Swapping interface residues on a minibinder against a bacterial GNAT protein

The starting design was an 84-residue minibinder, modelled with its second helix lying against a bacterial acetyltransferase (GNAT) domain-containing protein. Every structure and binding effect here was computed, and none was measured.

Target sequence: MKKMLELNYKIDEQVPLDKLVDLYKSVGWSIYFNLPMEQLANIIYNSHHTIQVFSKDRLIGFARTFSDEVLYVTINDVIVHPEYQNNGIGRRIITHIRELYQEFPRQDFIRLFSEPGSEQFYESLGLKRFKLIPYSLN

Starting binder: SAFLALFAFDDDNGDLSEEEQHALGRVQFKVQRIAQKVKRSGFRDEELIEELLDLVREYVELAPDKEAAREFLAEVQRVLDEER

Backbone model:
Amino acid sequence: MKKMLELNYKIDEQVPLDKLVDLYKSVGWSIYFNLPMEQLANIIYNSHHTIQVFSKDRLIGFARTFSDEVLYVTINDVIVHPEYQNNGIGRRIITHIRELYQEFPRQDFIRLFSEPGSEQFYESLGLKRFKLIPYSLN
Amino acid sequence: SAFLALFAFDDDNGDLSEEEQHALGRVQFKVQRIAQKVKRSGFRDEELIEELLDLVREYVELAPDKEAAREFLAEVQRVLDEER
Repeated sequence: MKKMLELNYKIDEQVPLDKLVDLYKSVGWSIYFNLPMEQLANIIYNSHHTIQVFSKDRLIGFARTFSDEVLYVTINDVIVHPEYQNNGIGRRIITHIRELYQEFPRQDFIRLFSEPGSEQFYESLGLKRFKLIPYSLN
Repeated sequence: SAFLALFAFDDDNGDLSEEEQHALGRVQFKVQRIAQKVKRSGFRDEELIEELLDLVREYVELAPDKEAAREFLAEVQRVLDEER
């Protein structure tokens, strides 16, 4: 399908939470789209940076980061709406994140945990697996 | 929360230019972030409250409907006074 994409990237701008819920639904992330709106707002506005991608009035891409604002960054919720995938949007999101953190002293401390199946995408963008072994409390 | 609900901005920007829309969106984001911190502090951090008020005043300068924006600032001030 040939689609003329007019994309608007918004960094650290107000997030229309109803449209964000629609985006989470499009990728099946039910823990997010089942949250009460006040809790979702708390998650979003306590993020260090947010990146939104709009096609006209539709939110079709999103990411957020956490950071101690000195050393560590965790990149979260990298989402592109399924109908808009394979148009370079995820690559542009990661590029924006690189620019936001280019002055951080340890670029290898800017990290994410990939969903299974997305490894080739991140590797194609130059991200590398780091050698730490992940653990969770459960 | 009645306090945080004050900052549920809609996305109707009127006839603002693209640059003005981005500037407004960035101020709205900063307002919402600081409002979260003010609430978490239990309204006891005067520096955060002043930062919030400074940002709301910046929002008033950028908002397309100045009368509504000034009423919003007044309402924020009233709610903060009640919480202190």

Along binder helix 2, H22 hydrogen-bonded to target N8 and E13, G25 and Q28 met target Q14, and F29 nestled among target D12, E13, Q14, Y45 and T50. Binder Q32 hydrogen-bonded to target Y45, R33 to the backbone of target S47 and H48, and R40 to target N46. Outside that helix, binder S1 and L4 touched target E38, and binder D11 formed a salt bridge with target K19. Each round made swaps in the parent sequence, meaning the best binder up to that point.

Round 1 tried Q36→R, and computed binding went up. The glutamine had only grazed target A41, N42 and Y45, whereas arginine hydrogen-bonded to N42 and lay against both N42 and Y45. Its longer reach probably explained the gain, which came even though binder Q32 lost its hydrogen bond to target Y45. R36 joined the parent sequence.

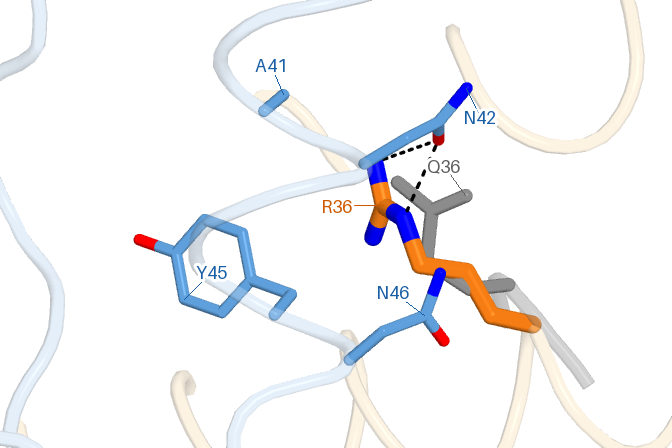
Q36→R beside target A41, N42, Y45 and N46, with the old side chain gray, the new one orange and target residues blue. The close-ups each come from a single predicted structure, whose polar contacts are dashed; the description keeps to bonds found in a majority of the models.

In round 2, Q32→F/R36→H scored below the parent sequence and was dropped. Phenylalanine rested on target Y45, as glutamine had. Histidine kept the hydrogen bond to target N42 but packed against target A41, giving up Y45. Losing arginine's reach may have hurt, though the effects of the two swaps could not be separated.

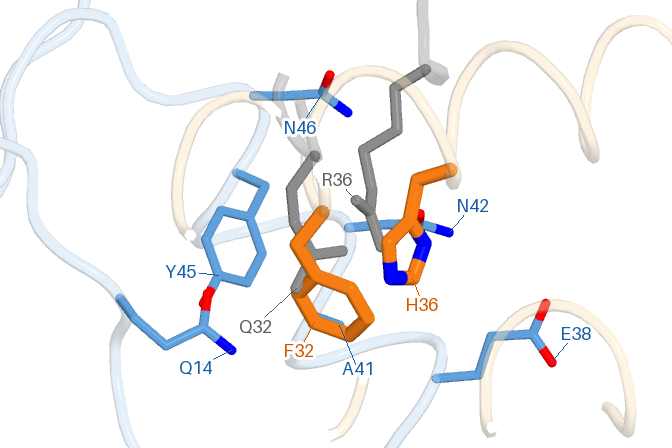
Q32→F/R36→H near target A41, N42 and Y45.

Round 3, R40→Q, left computed binding essentially unchanged. The hydrogen bond to target N46 disappeared and glutamine found no lasting partner, while binder Q32 regained its bond to target Y45. The N46 bond therefore seemed dispensable or easily offset. The parent sequence kept R40.

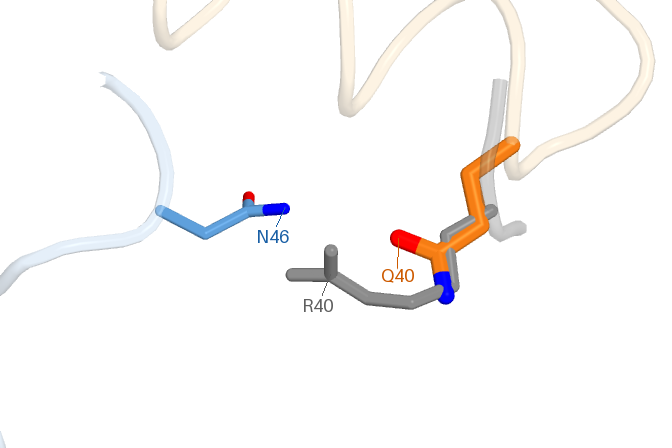
R40→Q beside target N46.

Round 4 combined R26→N/R33→Y and underperformed badly in silico. Binder R26 had leaned on target E13, while R33 had contacted target H48 and formed a salt bridge with target E69. The variant could not be placed reliably on the target, so there were no new contacts to explain the drop. Neither swap was kept.

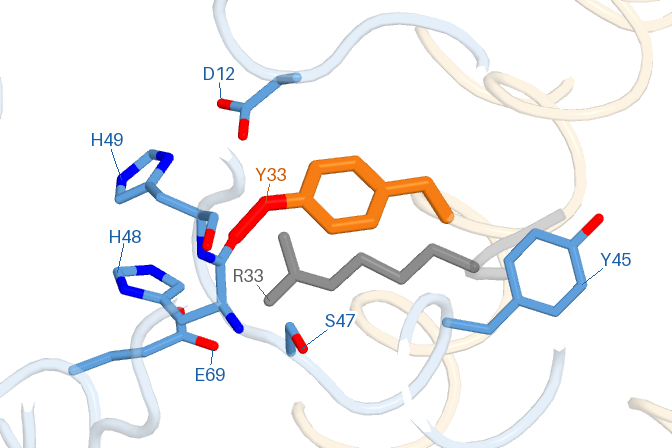
R33→Y among target Y45, S47, H48 and E69.

With D10→Y/Q32→M, round 5 scored level with the parent sequence, which stayed as it was. Binder D10 had only brushed target Q14, and tyrosine made no stable contact. Methionine kept the packing against target Y45 and added target Q14, suggesting that a flexible, unbranched chain of about glutamine's length fitted position 32.

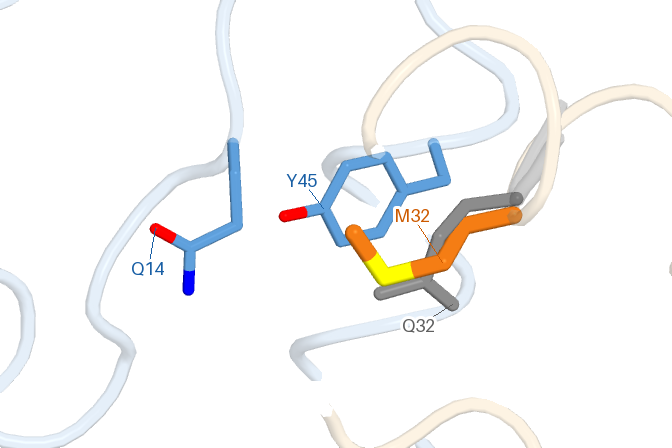
Q32→M with target Q14 and Y45.

Round 6 introduced F9→Y/F29→I, and computed binding went down sharply. Binder F9 had held target Q14 through packing and a backbone hydrogen bond, and F29 had spanned target D12, E13, Y45 and T50. No dependable bound arrangement emerged, and the pair was discarded. Isoleucine plausibly could not cover the same surface as the broad ring, but neither swap was tested alone.

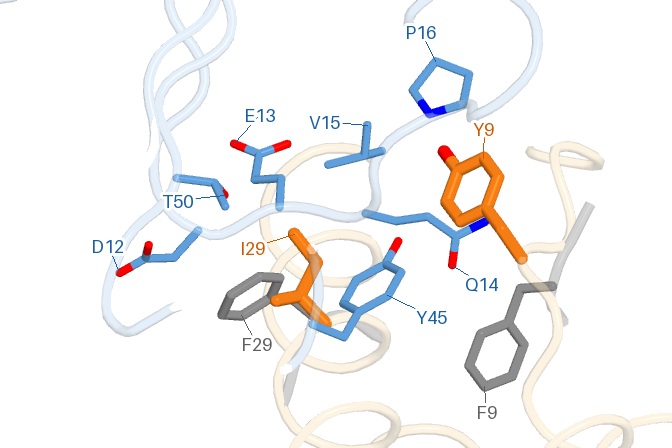
F9→Y/F29→I overlaid on the earlier design's pose, near target D12, E13, Q14, Y45 and T50.

Q32→R/R33→A, in round 7, was computed to be strongly unfavorable and was not kept. The old residues had touched target Y45, H48 and E69, but the variant's position was too uncertain to read contacts from. One possibility was that arginine at 32 was too large, or sat poorly one helical turn from the binder's own positive R36.

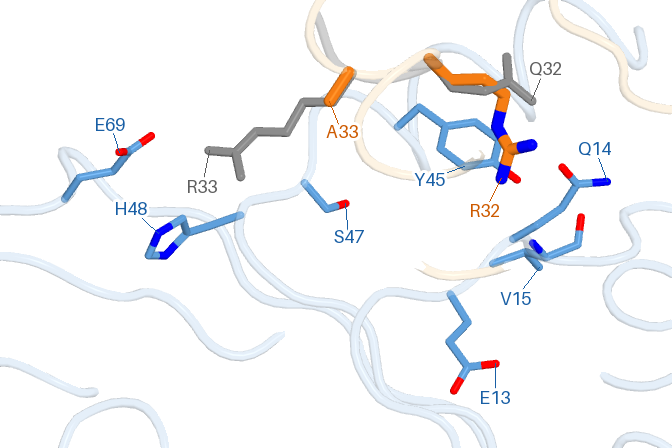
Q32→R/R33→A overlaid on the earlier design's pose, near target Q14, Y45, H48 and E69.

Round 8 tested F9→H/R33→N, and computed binding held steady. Histidine retained only a glancing contact with target Q14. Asparagine traded arginine's contacts with target H48 and E69 for a hydrogen bond to the backbone of target Y45. Apparently neither the F9 packing nor the R33 salt bridge was essential, though the parent sequence retained both residues.

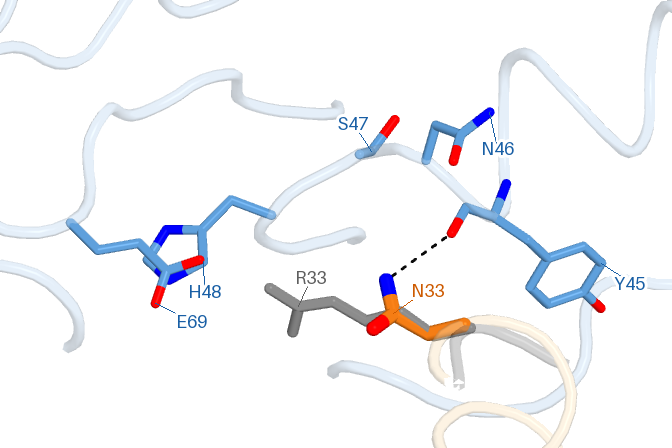
R33→N near target Y45, H48 and E69.

Round 9 made the single swap Q32→W, which scored far below the parent sequence. Glutamine had lain against target Y45, and with tryptophan the binder had no trustworthy placement. The bulky indole was probably hard to accommodate there, and Q32 stayed.

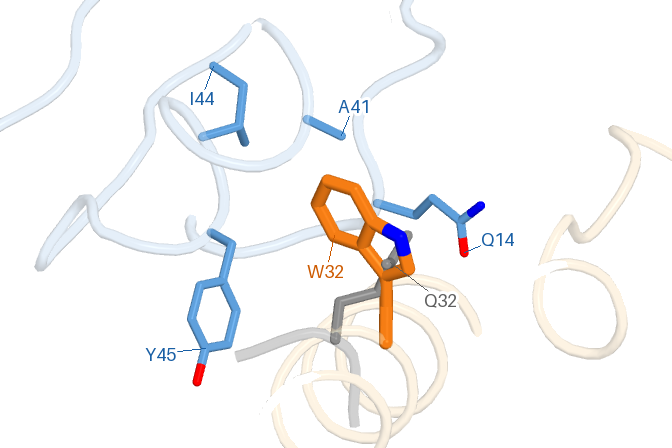
Q32→W with target Q14, A41, I44 and Y45.

In round 10, Q28→I/R33→V outperformed the parent sequence in silico. Isoleucine packed against target Q14, as glutamine had. Valine gave up target H48 and E69 and settled against target Y45. Compact nonpolar side chains may have suited that ring and the carbon stem of Q14, although neither swap could be credited separately. Both were carried forward.

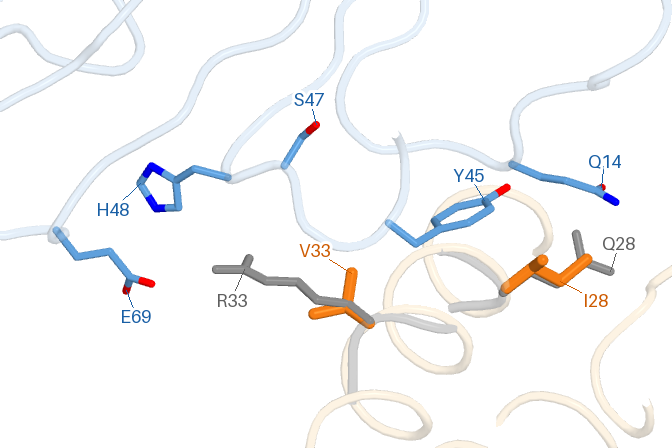
Q28→I/R33→V near target Q14, Y45, H48 and E69.

Round 11 brought D11→Y/Q32→E, which was computed to be favorable. In the parent sequence, binder D11 had sat near the similarly negative target D18. Tyrosine removed that pairing, hydrogen-bonded to target K10 and lay across target Q14 and P16. Glutamate, close to glutamine in shape, kept the packing against target Y45. The contacts changed most at position 11, but the gain belonged to the pair, and both entered the parent sequence.

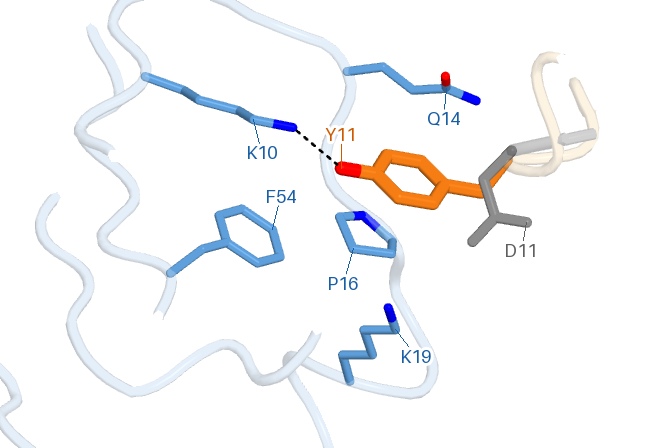
D11→Y among target K10, Q14, P16, K19 and F54.

For H22→Y/R26→Y in round 12, computed binding went down steeply. Binder H22 had touched target K10 and hydrogen-bonded to target E13, and binder R26 now had a salt bridge to the same glutamate. The variant gave no convincing complex and was set aside. Two large neutral rings were presumably poor partners for that carboxylate.

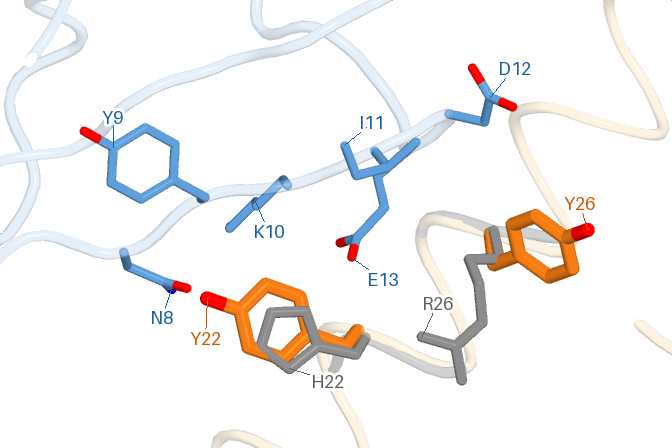
H22→Y/R26→Y overlaid on the earlier design's pose, beside target N8, K10 and E13.

Round 13, E32→N, scored far below the parent sequence and was rejected. Asparagine still touched target Y45, so the local contacts did not explain the drop. Elsewhere, binder D10 lost its backbone hydrogen bond to target Q14, Y11 its bond to target K10, and R26 its salt bridge to target E13. The shorter side chain may have shifted how the whole binder sat.

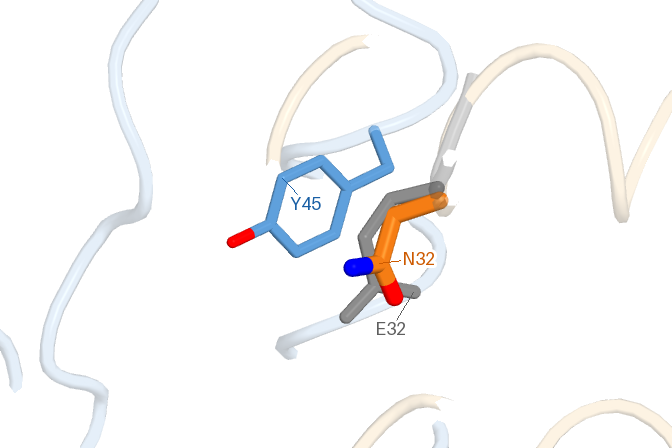
E32→N beside target Y45.

The round 14 swaps, Y11→F/E18→L, underperformed in silico. Phenylalanine preserved the packing against target Q14 and P16 but lacked the hydroxyl to bond with target K10. Binder position 18 hardly reached target N8 with either residue. The missing hydrogen bond was the likelier cause, although leucine could have contributed. Y11 and E18 stayed.

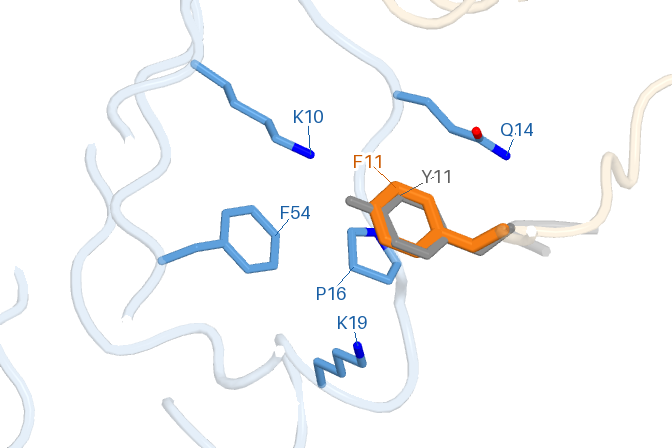
Y11→F near target K10, Q14 and P16.

Round 15 tried E32→Y, which was computed to be highly unfavorable. Glutamate had packed against target Y45, while the tyrosine variant could not be positioned with confidence. As with tryptophan, a large ring seemed to fit poorly here, and E32 remained.

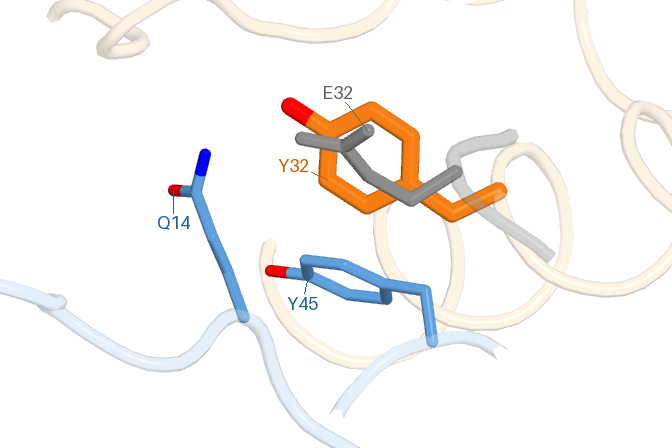
E32→Y with target Q14 and Y45.

I28→H, in round 16, underperformed by a wide margin in silico. Histidine kept the packing against target Q14 and even added a hydrogen bond to it. However, binder D10 lost its own bond to that residue, and binder Y11 let go of target K10 and P16. The new bond apparently came at the expense of the loop's grip, and I28 was retained.

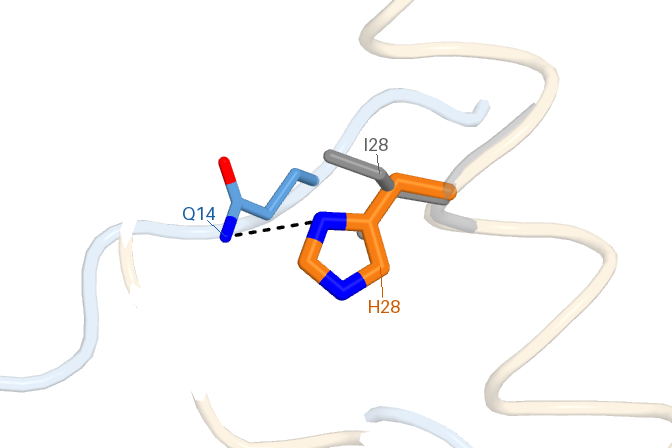
I28→H beside target Q14.

Round 17 tested G25→N, which scored about even with the parent sequence and was not adopted. The backbone-to-backbone hydrogen bond with target Q14 survived, and the new side chain rested on target E13 and Q14. There seemed to be room for more than glycine, but filling it brought no predicted benefit.

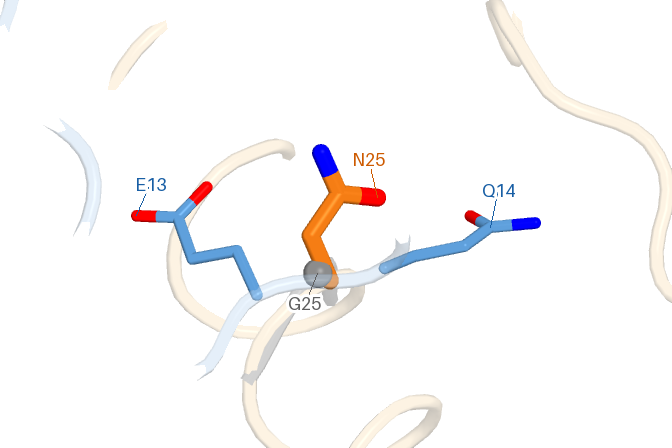
G25→N with target E13 and Q14.

The best design overall came from round 11 and carried D11→Y/Q28→I/Q32→E/R33→V/Q36→R. It scored far above the starting design, and its interface was predicted with confidence.

Final binder: SAFLALFAFDYDNGDLSEEEQHALGRVIFKVEVIARKVKRSGFRDEELIEELLDLVREYVELAPDKEAAREFLAEVQRVLDEER

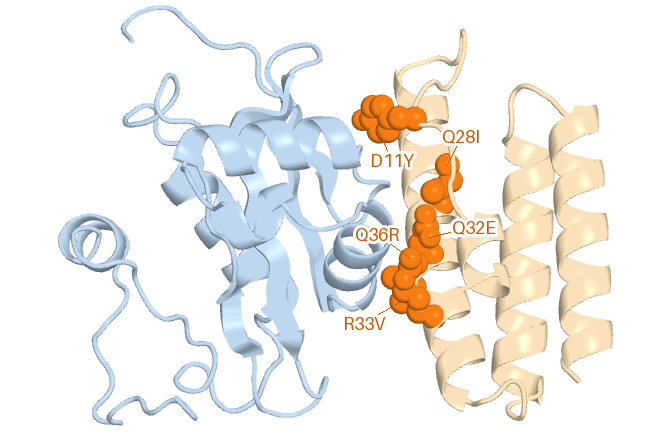
The final complex, with the target pale blue, the binder pale orange and side chains that differ from the start as orange spheres.

Taken together, the predictions favored a binder that gripped two parts of the target, the stretch from K10 to P16 and the helix bearing N42 and Y45. Against the first, they favored tyrosine at binder position 11, offering both a ring and a hydroxyl, and isoleucine over histidine at 28. They also favored keeping binder H22 and R26 as polar partners for target E13, along with the backbone bonds to target Q14. Against the second, the preferred binder set was aromatic F29, small nonpolar V33 and a long hydrogen-bond donor, R36. Several of these preferences rested on paired swaps.

At binder position 32, the predictions favored a flexible, medium-length chain such as glutamate, glutamine or methionine. Large rings and the shorter asparagine were the things to avoid there, and possibly arginine. Binder positions 25 and 40 each tolerated the one swap tried, and an extra local contact was no guarantee of better predicted binding, especially when the binder loop lost its hold on target K10, Q14 and P16.